The starting design is a nanobody that sits against a DUF1579 domain-containing protein from Corallococcus, using its CDR2 and CDR3 loops and part of its framework.

Target: MSQERLQQSLSAGPHHLLSRLVGTWEGVARTWFQPDKLEDESPISGTFRSVLDGRYVVHEYTSAMGGKPLSGIATLGYHLDGRQFTLSWVDTFHVGTDIMSLLGEPGVSDSISVTGSYYTGEQTPRWGWRVDIEVAGPDALVITHFNIEPGAEPQKAIEIQYKRRG

Starting nanobody: EVQLLESGGGLVQPGGSLRLSCAASGFEGVFFMDSWVRQAPGKGPEWVSGIIDYDDLSYYAASVKGRFTISRDNSKNTLYLQMNSLRAEDTAVYYCARTNFFMPFAIFEPRGQGTLVTVSS

Folding the sequences together gives this model.
């Protein structure tokens, strides 16, 4: 039962969309600390690797902030029974030794949108965080991160424009 | 409960210098991320500078880079901002934000009352 559903997803469903991310990518990461002021623009280099028989894709990357190196790892999947994309994210700059967990229902066929939250202190509300991944073409990905203050509209925080290498 | 107190603001002429301090009390740990944020009258908050304590990493907004220096003294639990070559556009209330975690943009909510810096001829 689950083997047939997984094979259908791999061939034409959400796991197939994950497989389209696979490759080696180079591009530019842009960072905003506030909506109208670009704070940093740095090169980024990364890979998306298919693992565990196509069940997950792992994004490993290196970039910089303010001329100082950073790196991160994100694991992406699709929960068949829960009908949601899943993402776990760790990073030497952005997540402060936490692991951010994000979830999102499938939308349009070329995009993934997942939302989670992060710690802001013991006596403060958690803030939201959204990651959108768009397959903009066979050799182009756009990954956009949004910071979400409680009760407020999402604000673009990071935009990665990737091109497939080689 | 963490209490933050900014001090060192004042009236200064263009080209002058000030040193801001942010003392913390009610906290026994080590802060991981320290920031200065400023807010000019009628404007939104603007991040100025920050420290992330993995490898003594200091960061500066482009508008202050080369003129401002962030530092801290863990023995006094105090964060500093040395401001040199001050300009009229540096006029603002300056707030510190000090946390034991980091996420981009988490530090635009001030924790202290702030200290006013006025730069005018």
């Amino acid at each position: 039962m689950s083997q047939e559903r997984l094979q259908q997803s791999l061939s034409a469903g959400p796991h197939h969309l994950l497989s389209r991310l696979v490759g080696t990518w180079e591009g530019v990461a842009r960072t905003w600390f506030q909506p109208d002021k670009l704070e940093d623009e740095s090169p980024i280099s990364g890979t998306f690797r298919s693992v565990l028989d196509g069940r997950y894709v792992v994004h490993e990357y290196t970039s910089a902030m303010g001329g100082k190196p950073l790196s991160g790892i994100a694991t992406l999947g699709y929960h068949l029974d829960g009908r949601q994309f899943t993402l776990s994210w760790v990073d030497t700059f952005h997540v402060g030794t936490d692991i951010m967990s994000l979830l999102g229902e499938p939308g349009v066929s070329d995009s993934i949108s997942v939302t989670g939250s992060y710690y802001t202190g013991e006596q403060t509300p958690r803030w939201g965080w959204r990651v959108d991944i768009e397959v903009a073409g066979p050799d182009a990905l756009v990954i956009t991160h949004f910071n979400i203050e409680p009760g407020a509209e999402p604000q673009k925080a990071i935009e990665i424009q990737y091109k497939r290498r080689g | 409960e963490v209490q933050l107190l900014e001090s060192g603001g004042g009236l200064v002429q263009p080209g002058g210098s000030l040193r801001l301090s942010c003392a913390a009390s009610g906290f026994e740990g080590v802060f991981f991320m320290d920031s200065w944020v400023r807010q000019a009258p009628g404007k939104g908050p603007e991040w100025v500078s920050g420290i992330i304590d993995y490898d003594d990493l200091s960061y500066y907004a482009a508008s202050v880079k080369g003129r401002f220096t962030i530092s801290r003294d863990n023995s006094k639990n105090t964060l500093y901002l040395q401001m040199n070559s001050l300009r009229a556009e540096d006029t603002a209330v300056y707030y510190c934000a000090r946390t034991n975690f980091f996420m981009p943009f988490a530090i635009f909510e001030p924790r202290g009352q702030g200290t006013l810096v006025t730069v005018s001829s």

CDR3 lies across a largely aromatic target surface that includes Phe33, Phe93, Tyr118 and Trp129. CDR2 meets target Lys68 and Phe93, while framework Glu46 forms a salt bridge with target Lys37. Numbering is sequential along each chain, with no antibody scheme. All structures and effects here are computed, not measured.

## Round 1: Tyr59Gln, Met103Ile

Binder Tyr59 rests on target Met65, Lys68 and Phe93, and binder Met103 on target Tyr118. With both replaced, the nanobody is predicted to bind far more weakly. No reliable pose emerges; losing the tyrosine ring may matter, but either substitution could be responsible.

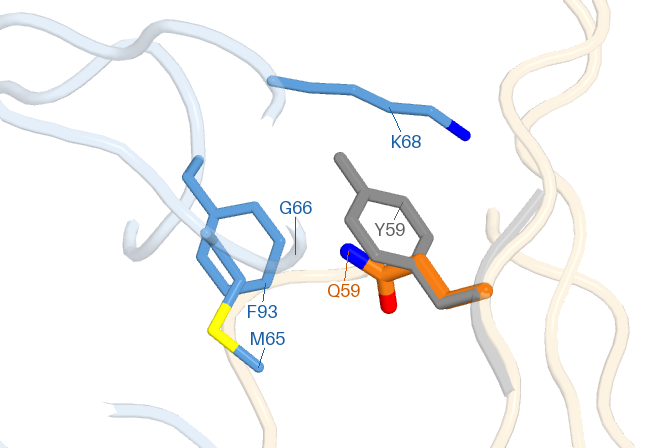
Tyr59Gln overlaid on the earlier pose near target Met65, Lys68 and Phe93, with the old side chain gray, the new orange and target residues blue. These views use one predicted model apiece and draw its polar contacts as dashes; the text goes by what most predictions agree on, which may be fewer bonds.

## Round 2: Tyr59Asp, Phe102Arg

Charges replace the same tyrosine and CDR3's Phe102, which touches target Phe93 and His94. The predicted effect is negative. The variant cannot be placed with confidence, perhaps because charges suit these largely nonpolar contacts poorly.

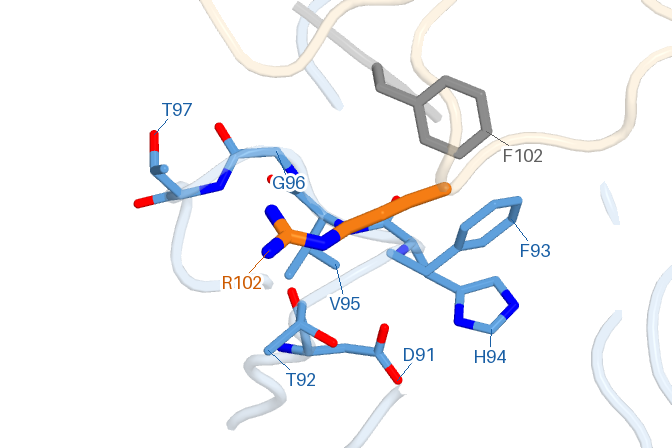
Phe102Arg overlaid on the earlier pose near target Phe93 and His94.

## Round 3: Phe102Trp

The ring against target Phe93 and His94 now grows. This variant is expected to be a weaker binder. Its pose is uncertain, but tryptophan may be too bulky here.

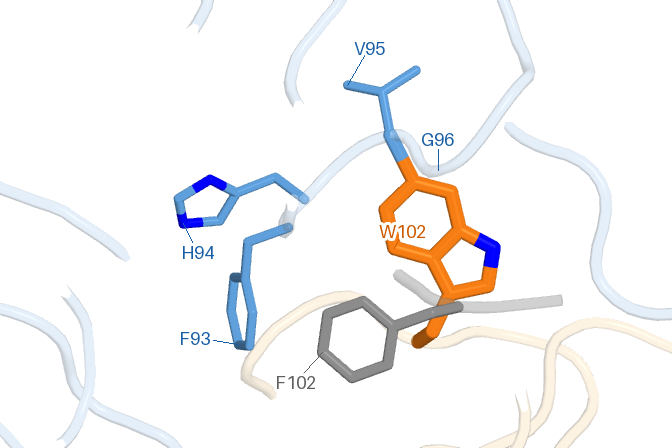
Phe102Trp beside target Phe93 and His94.

## Round 4: Tyr54Asp

CDR2's Tyr54, which leans on target Thr97, becomes aspartate. The design is predicted to bind more weakly. There is no dependable pose, though a short, charged side chain probably cannot replace the ring's broad surface.

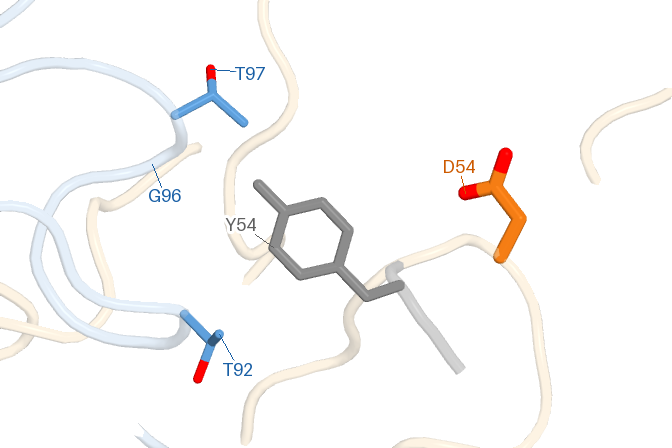
Tyr54Asp overlaid on the earlier pose near target Gly96 and Thr97.

## Round 5: Phe102Ala, Pro104Glu

Binder Phe102 loses its ring, and Pro104, which contacts target Trp129, becomes glutamate. Predicted binding is essentially unchanged, so the starting design remains the current lead. Ala102 only grazes target Phe93 and His94, while Glu104 meets target Phe33. The ring may be dispensable, or the substitutions may offset each other.

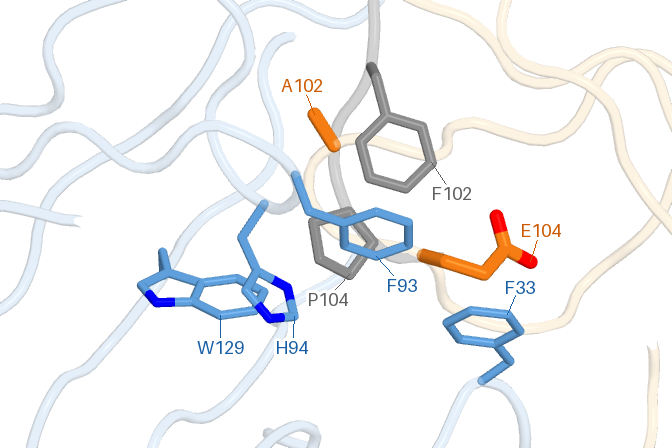
Phe102Ala and Pro104Glu with target Phe33, Phe93, His94 and Trp129.

## Round 6: Asn100His, Phe102Gly

CDR3's Asn100, just brushing target Tyr119, becomes histidine, and Phe102 gives up its side chain against target Phe93 and His94. The pair is predicted to bind far more tightly, making this the current lead.

His100 nestles against target Tyr118, Thr120 and Trp127, Gly102 lightly touches target His94, Tyr118 and Trp129, and binder Phe105 gains target Phe93. Histidine plausibly suits its aromatic neighbors while glycine lets the loop settle, though neither is tested alone.

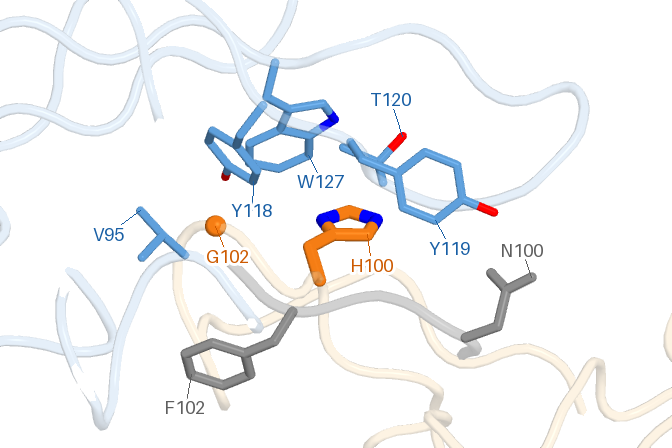
Asn100His and Phe102Gly near target Tyr118, Thr120 and Trp127, with the old binder overlaid on the new pose.

## Round 7: Asp55Thr, Tyr59Val, His100Asp

Binder Asp55 has no steady contact, whereas Tyr59 covers target Met65, Lys68 and Phe93, and His100 holds its new partners. The predicted effect is strongly negative. In a different pose, Val59 meets target Phe33, Thr55 skims target Lys68, and Asp100 scarcely reaches target Gly96 and Thr97. Removing both rings may undo the original fit.

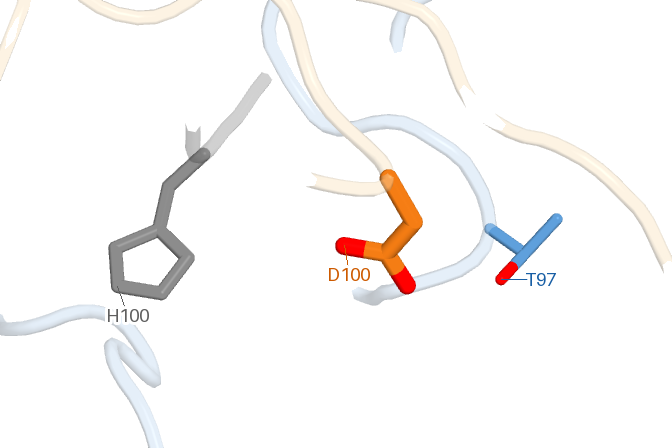
His100Asp near target Thr97, with the old binder overlaid on the new pose.

## Round 8: Ile107Ala

CDR3's Ile107 touches target Gln34 and shares a backbone hydrogen bond with target Phe33. Trimming it is expected to give a weaker binder. The pose shifts and Ala107 meets target Glu149. Despite new contacts elsewhere, the loop may need isoleucine's bulk to hold its place.

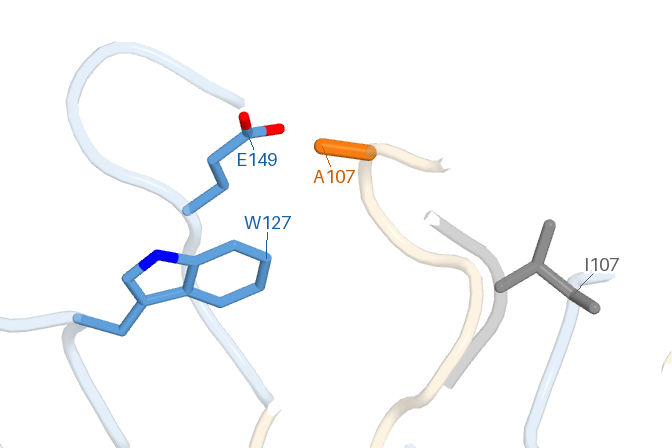
Ile107Ala near target Trp127 and Glu149, with the old binder overlaid on the new pose.

## Round 9: Ser58Thr

CDR2's Ser58, whose backbone hydrogen-bonds to target Lys68, gains a methyl group. The predicted effect is positive, and the substitution joins the current lead. Thr58 keeps that bond and adds a side-chain bond to the same lysine, perhaps because branching orients its hydroxyl. The pose also shifts, bringing binder Phe32 onto target Phe93 and Gly96.

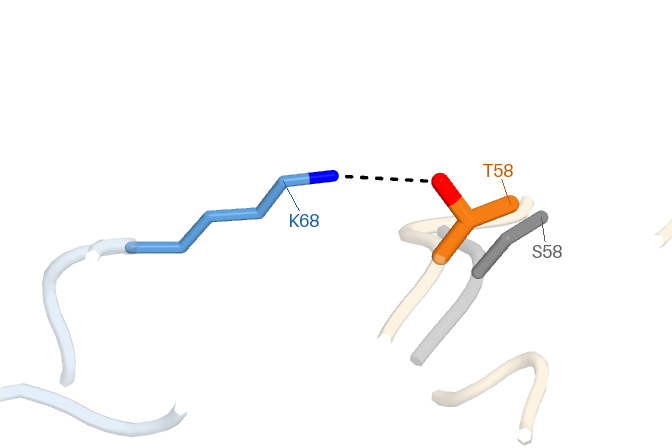
Ser58Thr beside target Lys68.

## Round 10: Leu57Asn, Pro104Gln, Glu109Arg

Binder Leu57 grazes target Lys68, Pro104 now rests on target Phe33, and Glu109 has no steady partner. The variant is predicted to bind more tightly and becomes the current lead.

As the pose adjusts, Asn57 settles against target Lys68, Gln104 spans target Phe33 and Trp129, and Arg109 brushes target Thr120. Binder Met103 takes over from Phe32 on target Phe93. Glutamine's reach may help, but the credit belongs to the set.

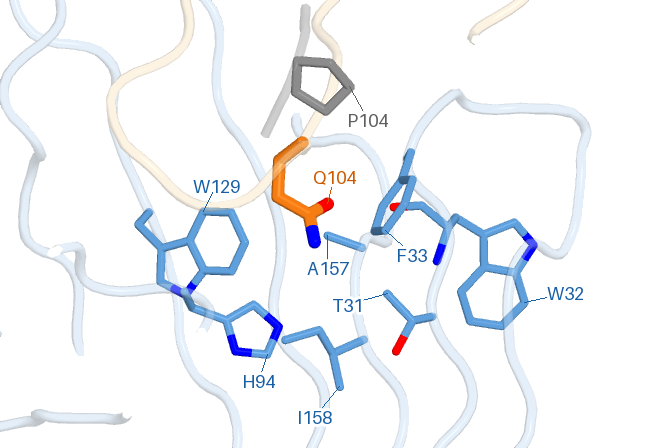
Pro104Gln near target Phe33 and Trp129, with the old binder overlaid on the new pose.

## Round 11: Phe101Ile

CDR3's Phe101 now sits among target Trp89, His94, Val95, Met100, Tyr118 and Trp129. With isoleucine there, the predicted effect is negative. Of those partners only His94, Val95 and Tyr118 remain, suggesting an underfilled pocket. The shifted pose also loses the current lead's backbone hydrogen bond between binder Gly102 and target His94.

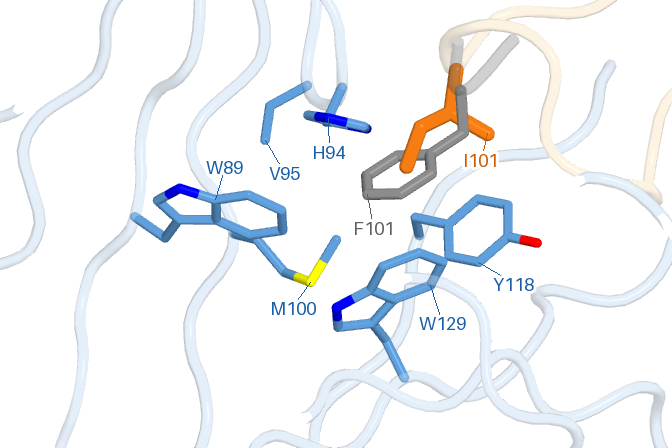
Phe101Ile among target Trp89, His94, Val95, Met100, Tyr118 and Trp129.

## Round 12: Phe101Asn, Phe105Leu

The same pocket residue turns polar, and binder Phe105, now without steady contact, becomes leucine. A weaker binder is expected. Asn101 touches target Val95 and Tyr118 and hydrogen-bonds to the backbone of target Tyr119, while Leu105 finds target Phe33 and Phe93. These gains apparently cannot repay the lost pocket contacts and framework bonds to target Gln34.

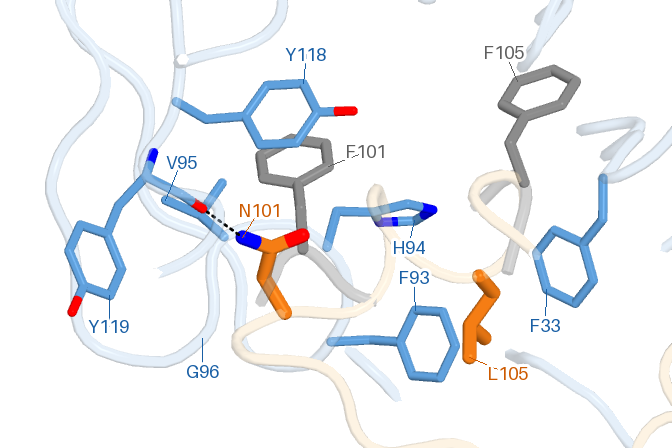
Phe101Asn and Phe105Leu with target Phe33, Phe93, Val95, Tyr118 and Tyr119.

## Round 13: Phe101Trp

A larger aromatic replaces binder Phe101 in its pocket. The design is predicted to bind more weakly. Trp101 contacts only target Val95 and Gly96, and binder Gly102 loses its backbone bond. Tryptophan seems too large to sit as phenylalanine does.

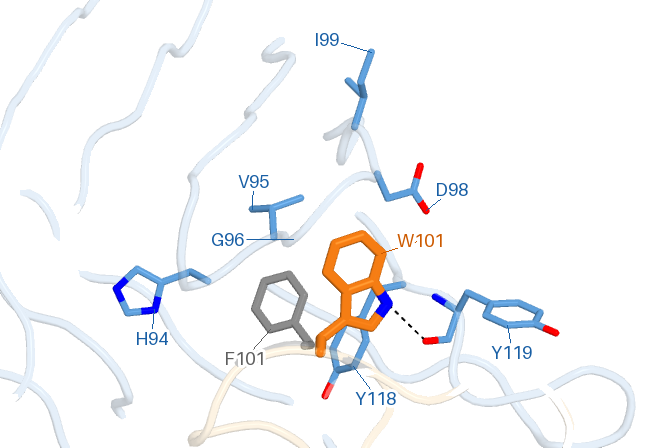
Phe101Trp near target His94, Val95 and Gly96.

## Round 14: Thr99Gly, Met103Leu, Ala106Met

In CDR3, Met103 bridges target Phe33 and Phe93, while Thr99 and Ala106 lack steady contacts. Together the substitutions have a negative predicted effect. Leu103 keeps only target Phe33, Met106 reaches target Phe33 and Gln34, and binder Gly102 and Ile107 lose their holds on target His94 and Gln34. The loop may be seated less well.

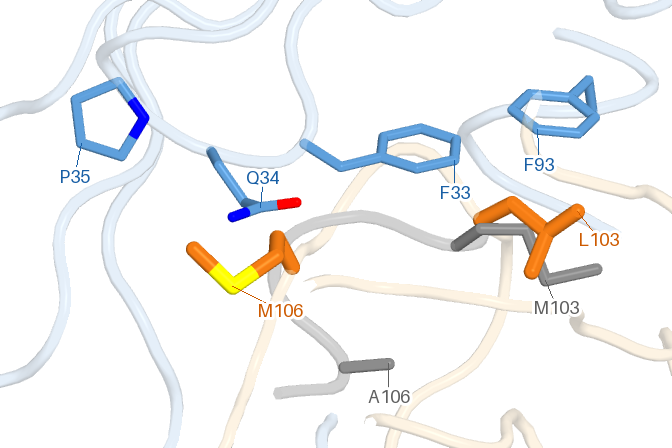
Met103Leu and Ala106Met with target Phe33, Gln34 and Phe93.

## Round 15: Gly102Leu, Phe105Tyr, Arg109Leu

Binder Gly102 bonds to the backbone of target His94, Phe105 has no steady partner, and Arg109 skims target Thr120. The result is expected to be a much weaker binder. Leu102 presses on target His94, Tyr118 and Trp129, Tyr105 grazes target Phe33, and Leu109 makes no lasting contact. Binder Phe101 loses target Trp89 and His94, so Leu102 may be crowding it out.

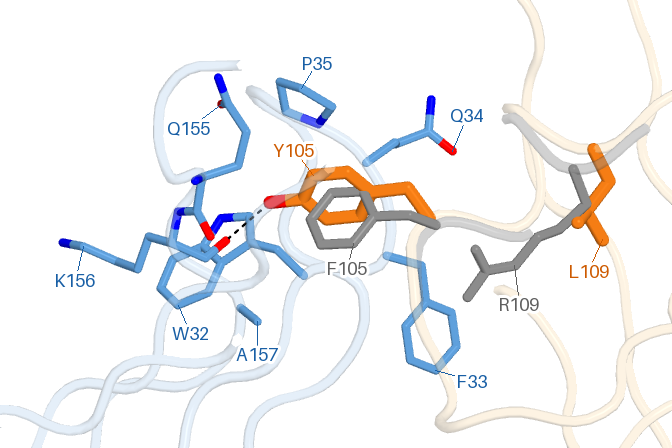
Phe105Tyr and Arg109Leu with target Trp32, Phe33 and Gln34.

## Round 16: Thr58Asp, Gln104Ile

Binder Thr58 hydrogen-bonds to target Lys68, and Gln104 lies across target Phe33 and Trp129. This variant is predicted to bind more weakly. Asp58 trades the hydrogen bonds for a salt bridge, Ile104 keeps only target Phe33, and binder Gly102 loses its backbone bond. The charge pair seems insufficient compensation.

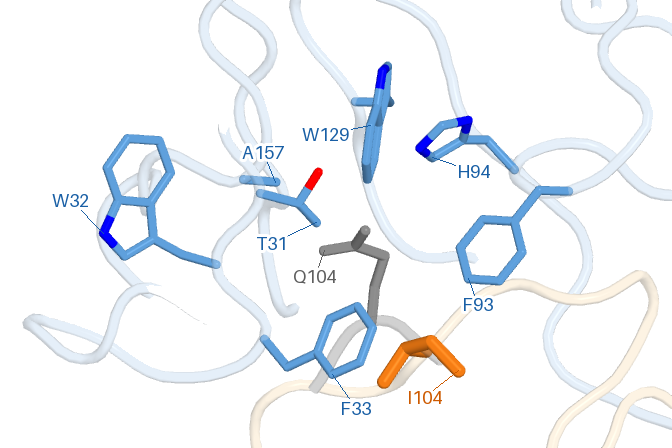
Gln104Ile near target Phe33 and Trp129.

## Round 17: Phe27Tyr, Met103Ile, Arg109Trp

CDR1's Phe27 and CDR3's Arg109 brush target Glu122 and Thr120 respectively, while Met103 contacts target Phe33 and Phe93. The predicted effect is negative. Tyr27 has no steady contact, Ile103 keeps both partners, and Trp109 rests on target Thr120 and Thr124. The cost may lie nearby, where binder Gly102 loses its bond and Gln104 leaves target Trp129.

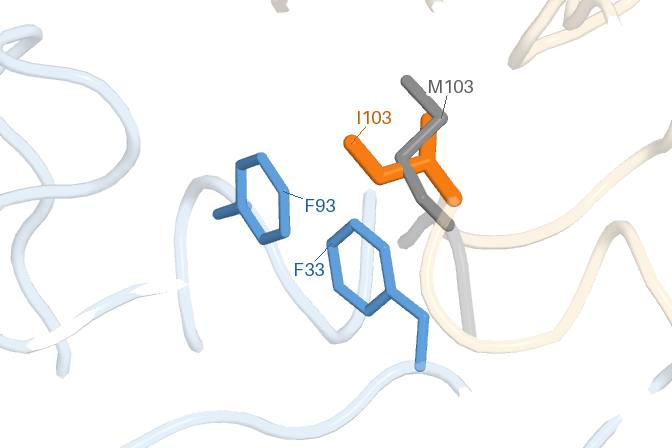
Met103Ile beside target Phe33 and Phe93.

## Round 18: Ala106Met

Binder Ala106, which has no steady partner, now changes alone. The design is expected to be a weaker binder. Yet Met106 touches target Trp32, Phe33 and Asn147 and forms a backbone hydrogen bond with that phenylalanine, while binder Arg109 gains a salt bridge to target Glu149. The contacts do not explain this result.

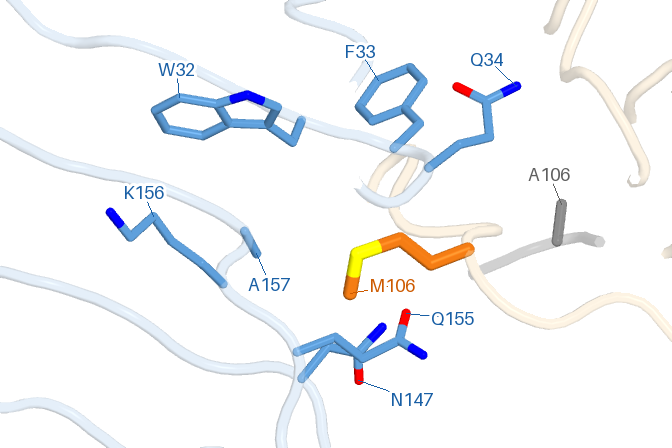
Ala106Met near target Trp32, Phe33 and Asn147, with the old binder overlaid on the new pose.

## What this target wants

The best design is the one from round 10, predicted to bind far more tightly than the start. It carries Leu57Asn, Ser58Thr, Asn100His, Phe102Gly, Pro104Gln and Glu109Arg.

Final nanobody: EVQLLESGGGLVQPGGSLRLSCAASGFEGVFFMDSWVRQAPGKGPEWVSGIIDYDDNTYYAASVKGRFTISRDNSKNTLYLQMNSLRAEDTAVYYCARTHFGMQFAIFRPRGQGTLVTVSS

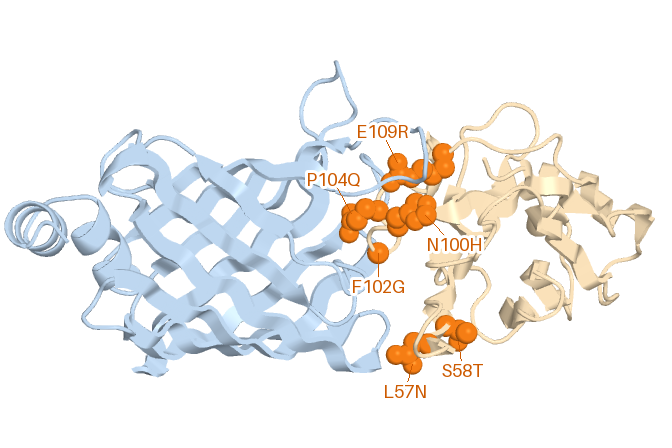
The final complex, with the target pale blue, the binder pale orange and side chains that differ from the start as orange spheres.

The predictions favor a CDR3 fitted closely to the target's aromatic surface. Binder Phe101 fills the pocket around target Trp89, Tyr118 and Trp129, where it outperforms both isoleucine and tryptophan. It is flanked by His100 and by Gly102, whose backbone bonds to target His94. Binder Met103 and Gln104 lay long, flexible side chains across target rings, and Ile107 supplies bulk against target Gln34. Support for positions 100, 103 and 104, and for glycine at 102, comes only from combined substitutions.

In CDR2, the predictions favor Thr58 hydrogen-bonding to target Lys68, with Asn57 alongside, and tyrosines at 54 and probably 59. The framework adds polar bonds to target Gln34 and Lys37. The changes to avoid appear to be bulk at binder position 102, methionine at 106, and short or charged replacements for well-seated rings. Added contacts often fail to improve predicted binding when they displace those CDR3 already makes.